# Peptidyl-prolyl cis-trans isomerase and a nanobody: a study in changes at an interface

The target is a peptidyl-prolyl cis-trans isomerase from the FCB group of bacteria.

Target sequence: MDIGKNLKNQKIEVVPEVLAQGIKDILDSNQTLLTEEQAQEVISALQQELMAKHQEMVEMQKEKNKKAGDEFLAENKKKAGVMTLPSGLQYKVLKMGTGAKPKATDKVTVHYKGTLIDGTEFDNSYTRGEPATFAVNQVIKGWTEALQLMPVGSKWIIYLPPDLAYGEQGAGQVIEPNSTLIFEVELIKIN

Starting nanobody: QVQLQESGGGLVQAGGSLRLSCTVSGRTFSTDPMGWFRQAAGKGREFVAAMYWSGSNTYHTDSVKGRFTISKDSAKNTMYLQMNSLKPEDTAVYYCAHSRDIIVTFSAEENYNWGQGTQVTVSS

Co-folded model of the target and the binder:
Amino acid sequence: MDIGKNLKNQKIEVVPEVLAQGIKDILDSNQTLLTEEQAQEVISALQQELMAKHQEMVEMQKEKNKKAGDEFLAENKKKAGVMTLPSGLQYKVLKMGTGAKPKATDKVTVHYKGTLIDGTEFDNSYTRGEPATFAVNQVIKGWTEALQLMPVGSKWIIYLPPDLAYGEQGAGQVIEPNSTLIFEVELIKIN
Amino acid sequence: QVQLQESGGGLVQAGGSLRLSCTVSGRTFSTDPMGWFRQAAGKGREFVAAMYWSGSNTYHTDSVKGRFTISKDSAKNTMYLQMNSLKPEDTAVYYCAHSRDIIVTFSAEENYNWGQGTQVTVSS
């Protein structure tokens, strides 16, 4: 029961009949209960199979997301108002502010909204009801670069390839490996 | 808004194990970073391990990789740090931590909300 729940929770596809037959064969042979060593071997084999299937899924996500993101960015750089930097960061100015630009060691206050390239929203400071405050050099790379280009009062859309965001690791359930991210960033003040 | 309560610290001999718990209450979001930091006497807080409240990916600092495992039980609103093969240099106050902003790096201690900490002492 606990083994089956773990397999389902980790979204592992097994052939139930083969797994059940393997367990029955072990349990029924000579009416002998599993030894501690036999149980450990079965657990280790299942864990290894789980790791292999998980890694396969991760690799497929990396390839799919990288391809989709590269295609998106290639088209996006052609759109009016979109600037592309040597780092691969793209941005579009919605409102240009008149204040100072932050330095890497400054703390800033912003509002922002983050989405995947398909429009899925993963974070939004406006709906949380409060702006965010952090040091410019203590955020993901694309943000650190963009904030130093933004005069206070600016509102930009920034487009981050995965190397400027969360890379192959991703973030939580929603930001899969190699995701390209879109942020709308409103720079309110330097603190 | 988020309240964090650590437990499970104590005294243990080198090579031993401890499991820290952090009960989380208040409003959390699925993308919130959660983690463990530690502070040895006379030193600053050091990142230990982190994960996002949703998902299964975990992150560990190099000095604890392979020995410590962060995990969570969403039904109990509890985050864990399983600490194995403990060394005297692991002696510290361990803090559970939470941030609202997914974009902050795990080492950005200023952006975390903290628990009160639990002492772990590893004797040689």

All structures and all shifts in binding described here were predicted by computation; none was measured.

## Y59L/N111S

The first reference was the starting design, with each chain numbered sequentially. Binder Y59, in CDR2, packed on the target's Q169 and hydrogen-bonded through its side chain to the backbone of G170. Binder N111, late in CDR3, packed on the target's F134 and reached the backbone of T133 with its side chain.

With Y59L/N111S, the overall complex was predicted to be far more loosely bound, and the reference stayed. The model could not place this mutant reliably, so its new contacts cannot be read. Leucine cannot form a side-chain hydrogen bond, which may have mattered at position 59, but the two changes were not separated.

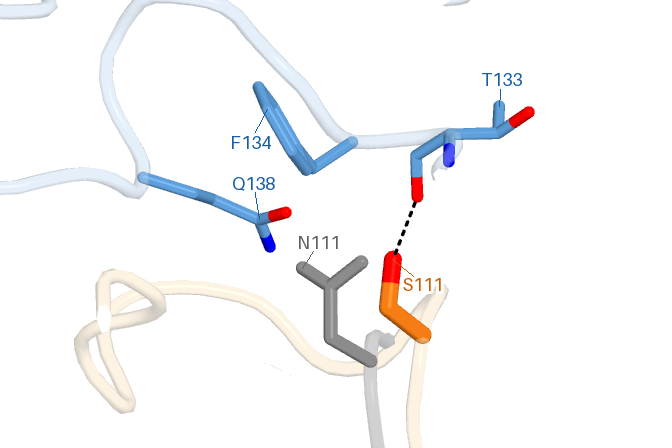
N111S, with the old side chain in gray, the new one in orange and the target's T133, F134 and Q138 in blue. Each close-up shows one of several predicted models, with close polar atoms joined by dashes; the text follows the consensus of the predictions, so the two can differ.

## F29Y/E109T

Binder F29, in CDR1, packed on the target's R128. E109, in CDR3, had no lasting contact with the target.

Predicted affinity class for F29Y/E109T: improved. Both changes were carried into the reference. Y29 still packed on R128, and T109 also lacked a lasting contact. Elsewhere, binder R100 now packed on R128 and hydrogen-bonded to it through its backbone, and the backbone of S107 bonded to Q138, while N111 no longer packed on F134. Tyrosine preserved the aromatic character at position 29, but the contacts do not show which change helped.

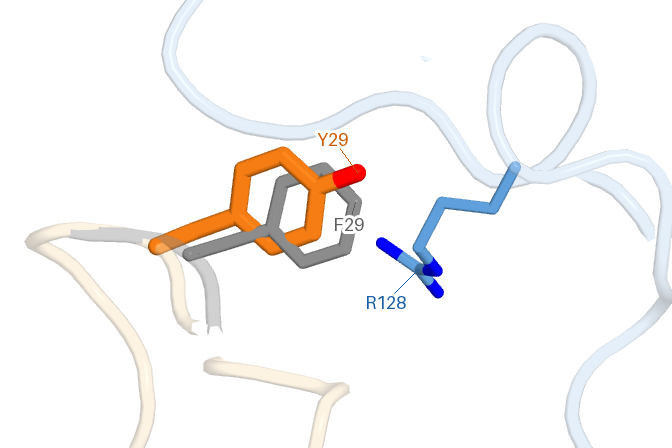
F29Y beside the target's R128.

## Y59D/D101E/E110M

In the reference, Y59 packed on the target's Q169. D101, in CDR3, formed a salt bridge with R128 and a hydrogen bond with Y112, though it also lay near the like-charged D123. E110 formed a salt bridge with the target's K107.

Relative to the reference, Y59D/D101E/E110M was predicted to weaken the association with the target greatly, so none of it was kept. D59 had no lasting contact. E101 packed on F134 and lost its pairing with R128, while M110 packed on K107, T133, F134 and A135. Glutamate has the same charge as aspartate but is longer, so the lost R128 pairing may reflect a poor fit in length. The other two changes could also have contributed.

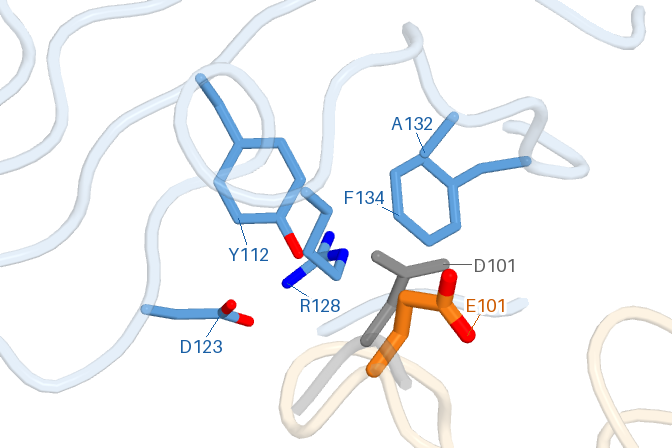
D101E among the target's Y112, D123, R128, A132 and F134.

## Y59Q/I102L/V104T

Y59 again packed on Q169. I102, in the middle of CDR3, packed on the target's F122, D123 and A171, and its backbone bonded to D123 and Y166. V104 packed on F134.

The Y59Q/I102L/V104T mutant was set against the reference, and its predicted binding to the target was found to be nearly indistinguishable. The reference therefore kept Y59, I102 and V104. Q59 made no lasting contact, L102 packed on F122 and Y166 and kept its backbone bond to Y166, and T104 only grazed F134 and Q138. Leucine is about as large and as apolar as isoleucine, which probably made that swap easy to absorb.

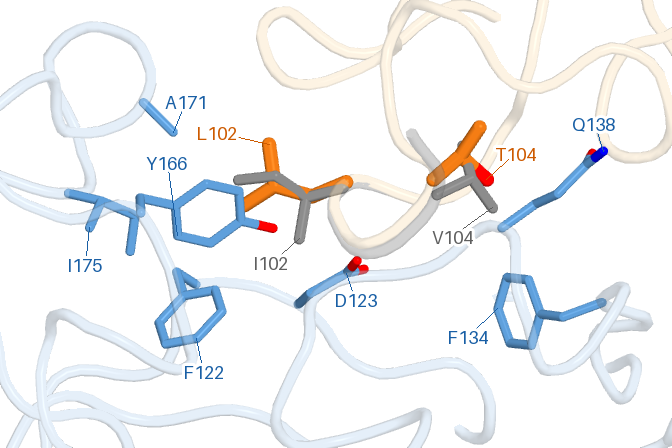
I102L and V104T near the target's F122, D123, F134, Q138, Y166, A171 and I175.

## I102Y/I103P

I102 had the contacts just described. Its neighbor I103 was buried among the target's Y112, F134, V139, I140, W143 and F183, and its backbone bonded to I140 and Y166.

For variant I102Y/I103P, the predicted affinity showed a large loss, and the reference was unchanged. No dependable arrangement of the mutant emerged, leaving its contacts unknown. Proline lacks the backbone N–H of other residues, so it may have disturbed the hydrogen bonding at 103. The tyrosine at 102 could equally have been at fault.

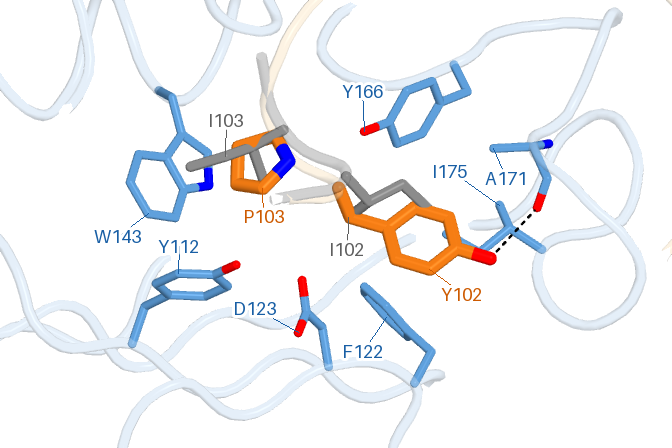
I102Y and I103P near the target's Y112, F122, D123, W143, Y166, A171 and I175.

## Y29Q/R100W/N111H

Y29 packed on the target's R128. R100, at the start of the CDR3 contact region, packed on the same residue and bonded to it through its backbone. The side chain of N111 hydrogen-bonded to the backbone of T133.

With Y29Q/R100W/N111H, the overall complex was predicted to be much more loosely bound, and the reference stood. Q29 had only slight contact with D123 and R128. W100 still packed on R128 but lost the backbone bond, while H111 kept its bond to T133 and also packed on F134. These modest shifts do not explain so large a predicted fall.

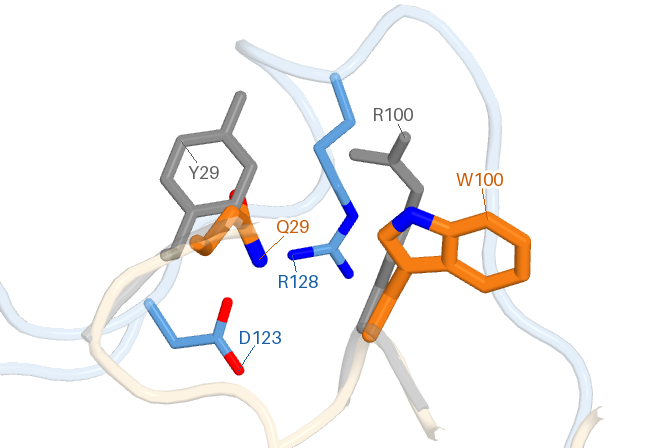
Y29Q and R100W beside the target's D123 and R128.

## I102P/I103V

The same two isoleucines were changed again. I102 lay against F122, D123 and A171, and I103 filled the apolar pocket lined by F134, V139, I140, W143 and F183.

Predicted affinity class for I102P/I103V: severely compromised. Neither change was kept. The mutant's pose was too uncertain to yield contacts. Valine is apolar like isoleucine but smaller, so it may have filled the pocket less well. Proline at 102 is an equally plausible cause.

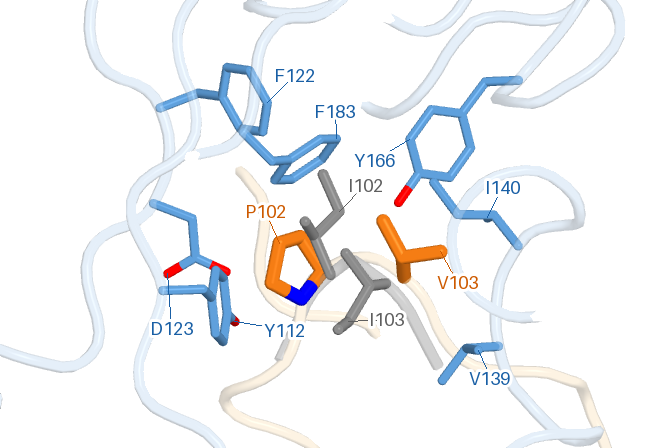
I102P and I103V, laid onto the earlier design's pose, with the target's Y112, F122, D123, V139, I140, Y166 and F183.

## T31Y/Y52F/T105S

The side chain of T31, in CDR1, hydrogen-bonded to the backbone of the target's F122. Y52, in CDR2, packed on A171 and G172. T105, in CDR3, packed on Q138 and V139 and bonded to the backbone of Q138 through both its backbone and its side chain.

Relative to the reference, T31Y/Y52F/T105S was predicted to weaken the association with the target greatly, and the reference remained. Its modelled position could not be trusted, so no new contacts can be listed. Serine keeps threonine's hydroxyl but lacks its methyl group, so a loss of apolar contact at 105 is one possible reason among three changes.

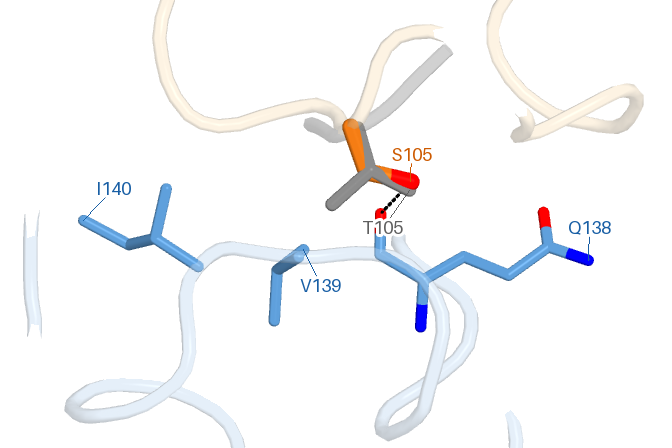
T105S near the target's Q138, V139 and I140.

## Y29M/T105V/N111S

Y29 packed on R128, T105 had the contacts just described, and N111 reached the backbone of T133 with its side chain.

The Y29M/T105V/N111S mutant was set against the reference, and its predicted binding to the target was found to be superior. All three changes were carried forward. M29 had no lasting contact. V105 kept the backbone pairing with Q138 and packed on Q138, V139 and I140. S111 packed on F134 and hydrogen-bonded to Q138 and to the backbone of A135. R100 also gained a salt bridge with the target's E130. Valine's apolar side chain probably suited V139 and I140, though the gain belongs to the three changes together.

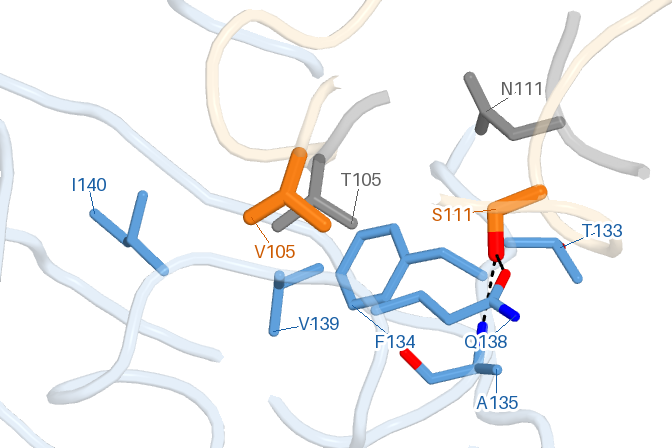
T105V and N111S near the target's T133, F134, A135, Q138, V139 and I140.

## R100K/I103Y/E110Y

R100 now packed on the target's R128 and paired with E130. I103 occupied its apolar pocket, and E110 bonded to K107 and Q138 through its backbone.

For variant R100K/I103Y/E110Y, the predicted affinity showed a large loss, and all three original residues stayed. The model offered no placement firm enough to interpret. Tyrosine is larger and more polar than isoleucine, so it may have fitted poorly among F134, V139, I140, W143 and F183. The other changes were not tested apart from it.

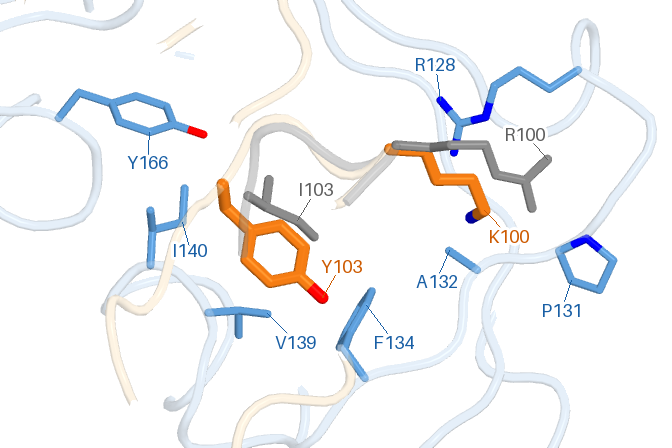
R100K and I103Y, laid onto the earlier design's pose, with the target's R128, P131, A132, F134, V139, I140 and Y166.

## Y52N/S54Q/V104Y

Y52 packed on the target's Y166, A171 and G172. The side chain of S54, also in CDR2, hydrogen-bonded to the backbone of Q173, and V104 packed on F134.

With Y52N/S54Q/V104Y, the overall complex was predicted to be far more loosely bound, so the reference held. How the mutant would sit on the target remained unresolved. Asparagine is smaller than tyrosine and has no aromatic ring, so lost packing at 52 is a reasonable suspect, but not the only one.

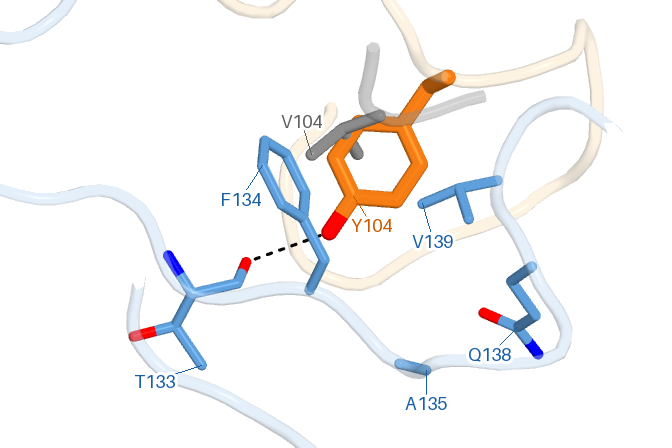
V104Y near the target's T133, F134, A135, Q138 and V139.

## Y52L/S111A

Y52 had the same packing as before. S111 packed on F134 and hydrogen-bonded through its side chain to Q138 and to the backbone of A135.

Predicted affinity class for Y52L/S111A: severely compromised. The reference kept Y52 and S111. Once more the predicted pose was too doubtful for its contacts to be described. Alanine cannot make side-chain hydrogen bonds, so those of S111 would have been lost. The loss of the aromatic ring at 52 may have added to the cost.

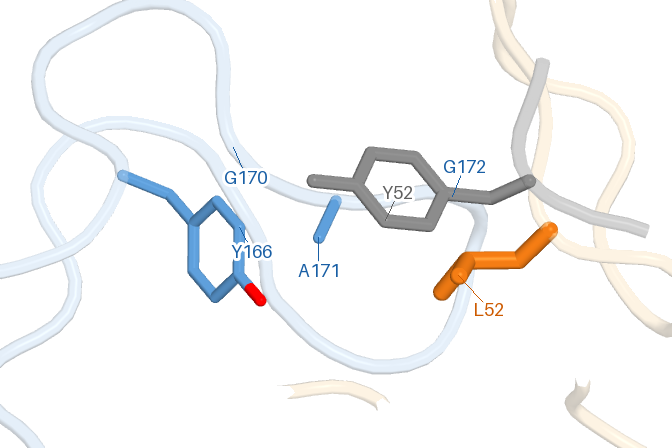
Y52L near the target's Y166, G170, A171 and G172.

## S54D/E110S

The side chain of S54 bonded to the backbone of Q173. E110 bonded to K107 and Q138 through its backbone alone.

Relative to the reference, S54D/E110S was predicted to strengthen the association with the target, and both changes were adopted. D54 kept the side-chain bond to Q173, added a backbone bond to it, and packed on G172 and Q173. S110 kept both backbone bonds and added a side-chain bond to Q138. The added polar contacts at both positions probably contributed, in unknown shares.

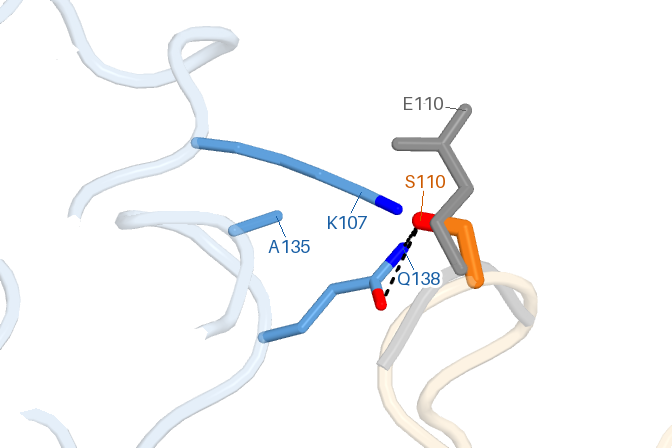
E110S near the target's K107, A135 and Q138.

## D54R/A108L

D54 had the contacts just gained, and A108, in CDR3, packed on the target's Q138.

The D54R/A108L mutant was set against the reference, and its predicted binding to the target was found to be far inferior. Neither change was kept. R54 barely met G172 and Q173 and lost both hydrogen bonds. L108 still packed on Q138, but nearby contacts from V104, T109 and S110 disappeared. Arginine is longer than aspartate and opposite in charge, which may explain the losses at 54. The bulkier leucine may also have disturbed CDR3.

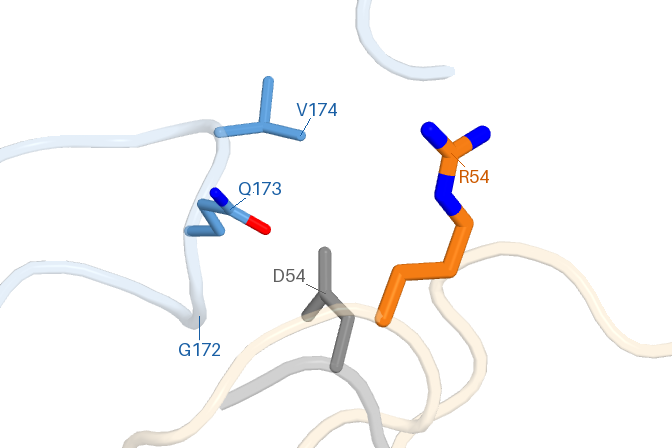
D54R near the target's G172, Q173 and V174.

## Y52W/S110Y

Y52 packed on the target's Y166 and A171. S110 bonded to K107 and Q138 through its backbone, and to Q138 through its side chain as well.

For variant Y52W/S110Y, the predicted affinity showed a large loss, and the reference was retained. W52 packed on Y166, A171 and G172. Y110 packed on F134 and kept a backbone bond to Q138, but lost the bond to K107 and the side-chain bond. Since the contacts at 52 were maintained, the bulk of tyrosine at 110 is the likelier problem, though this is not proven.

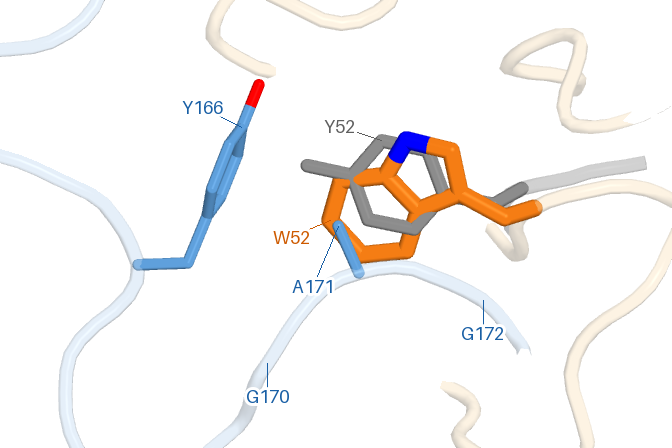
Y52W near the target's Y166, G170, A171 and G172.

## The final design

The best design overall was the S54D/E110S mutant, which also carried the earlier changes F29M, T105V, E109T and N111S. It was predicted to bind far better than the starting design.

Final nanobody: QVQLQESGGGLVQAGGSLRLSCTVSGRTMSTDPMGWFRQAAGKGREFVAAMYWDGSNTYHTDSVKGRFTISKDSAKNTMYLQMNSLKPEDTAVYYCAHSRDIIVVFSATSSYNWGQGTQVTVSS

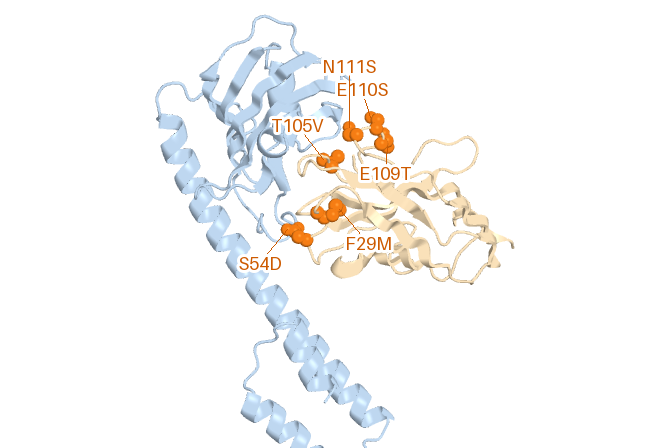
The whole final complex, with the target in pale blue, the binder in pale orange and the side chains that differ from the start as orange spheres.

## What this target wants from a binder

The predictions favor a CDR3 with an apolar center. I103 fills the pocket formed by the target's F134, V139, I140, W143 and F183, and proline, valine and tyrosine there all appeared in much weaker mutants, each time with other changes. Position 102 also favors an apolar residue: leucine was tolerated, while tyrosine and proline appeared only in mutants that fared badly. At 105, valine came with a gain and serine with a loss.

Around this center, charge and small polar groups seem to matter. D101 pairs with the target's R128, and R100 pairs with E130. Serines at 110 and 111 bond to Q138, whereas methionine or tyrosine at 110, and histidine or alanine at 111, came with large losses. In CDR2, aspartate suits position 54 beside Q173, where glutamine and arginine did not prosper. Y52 is best left alone, since phenylalanine, asparagine, leucine and tryptophan all appeared in much weaker mutants. Positions 29 and 59 look more forgiving: methionine at 29 came with a gain, and glutamine at 59 with no clear change.

The predictions therefore advise against proline or added bulk in the center of CDR3, and against large side chains at 110. Most changes were tested in company, so these are preferences for each position, not proof of what any single residue does.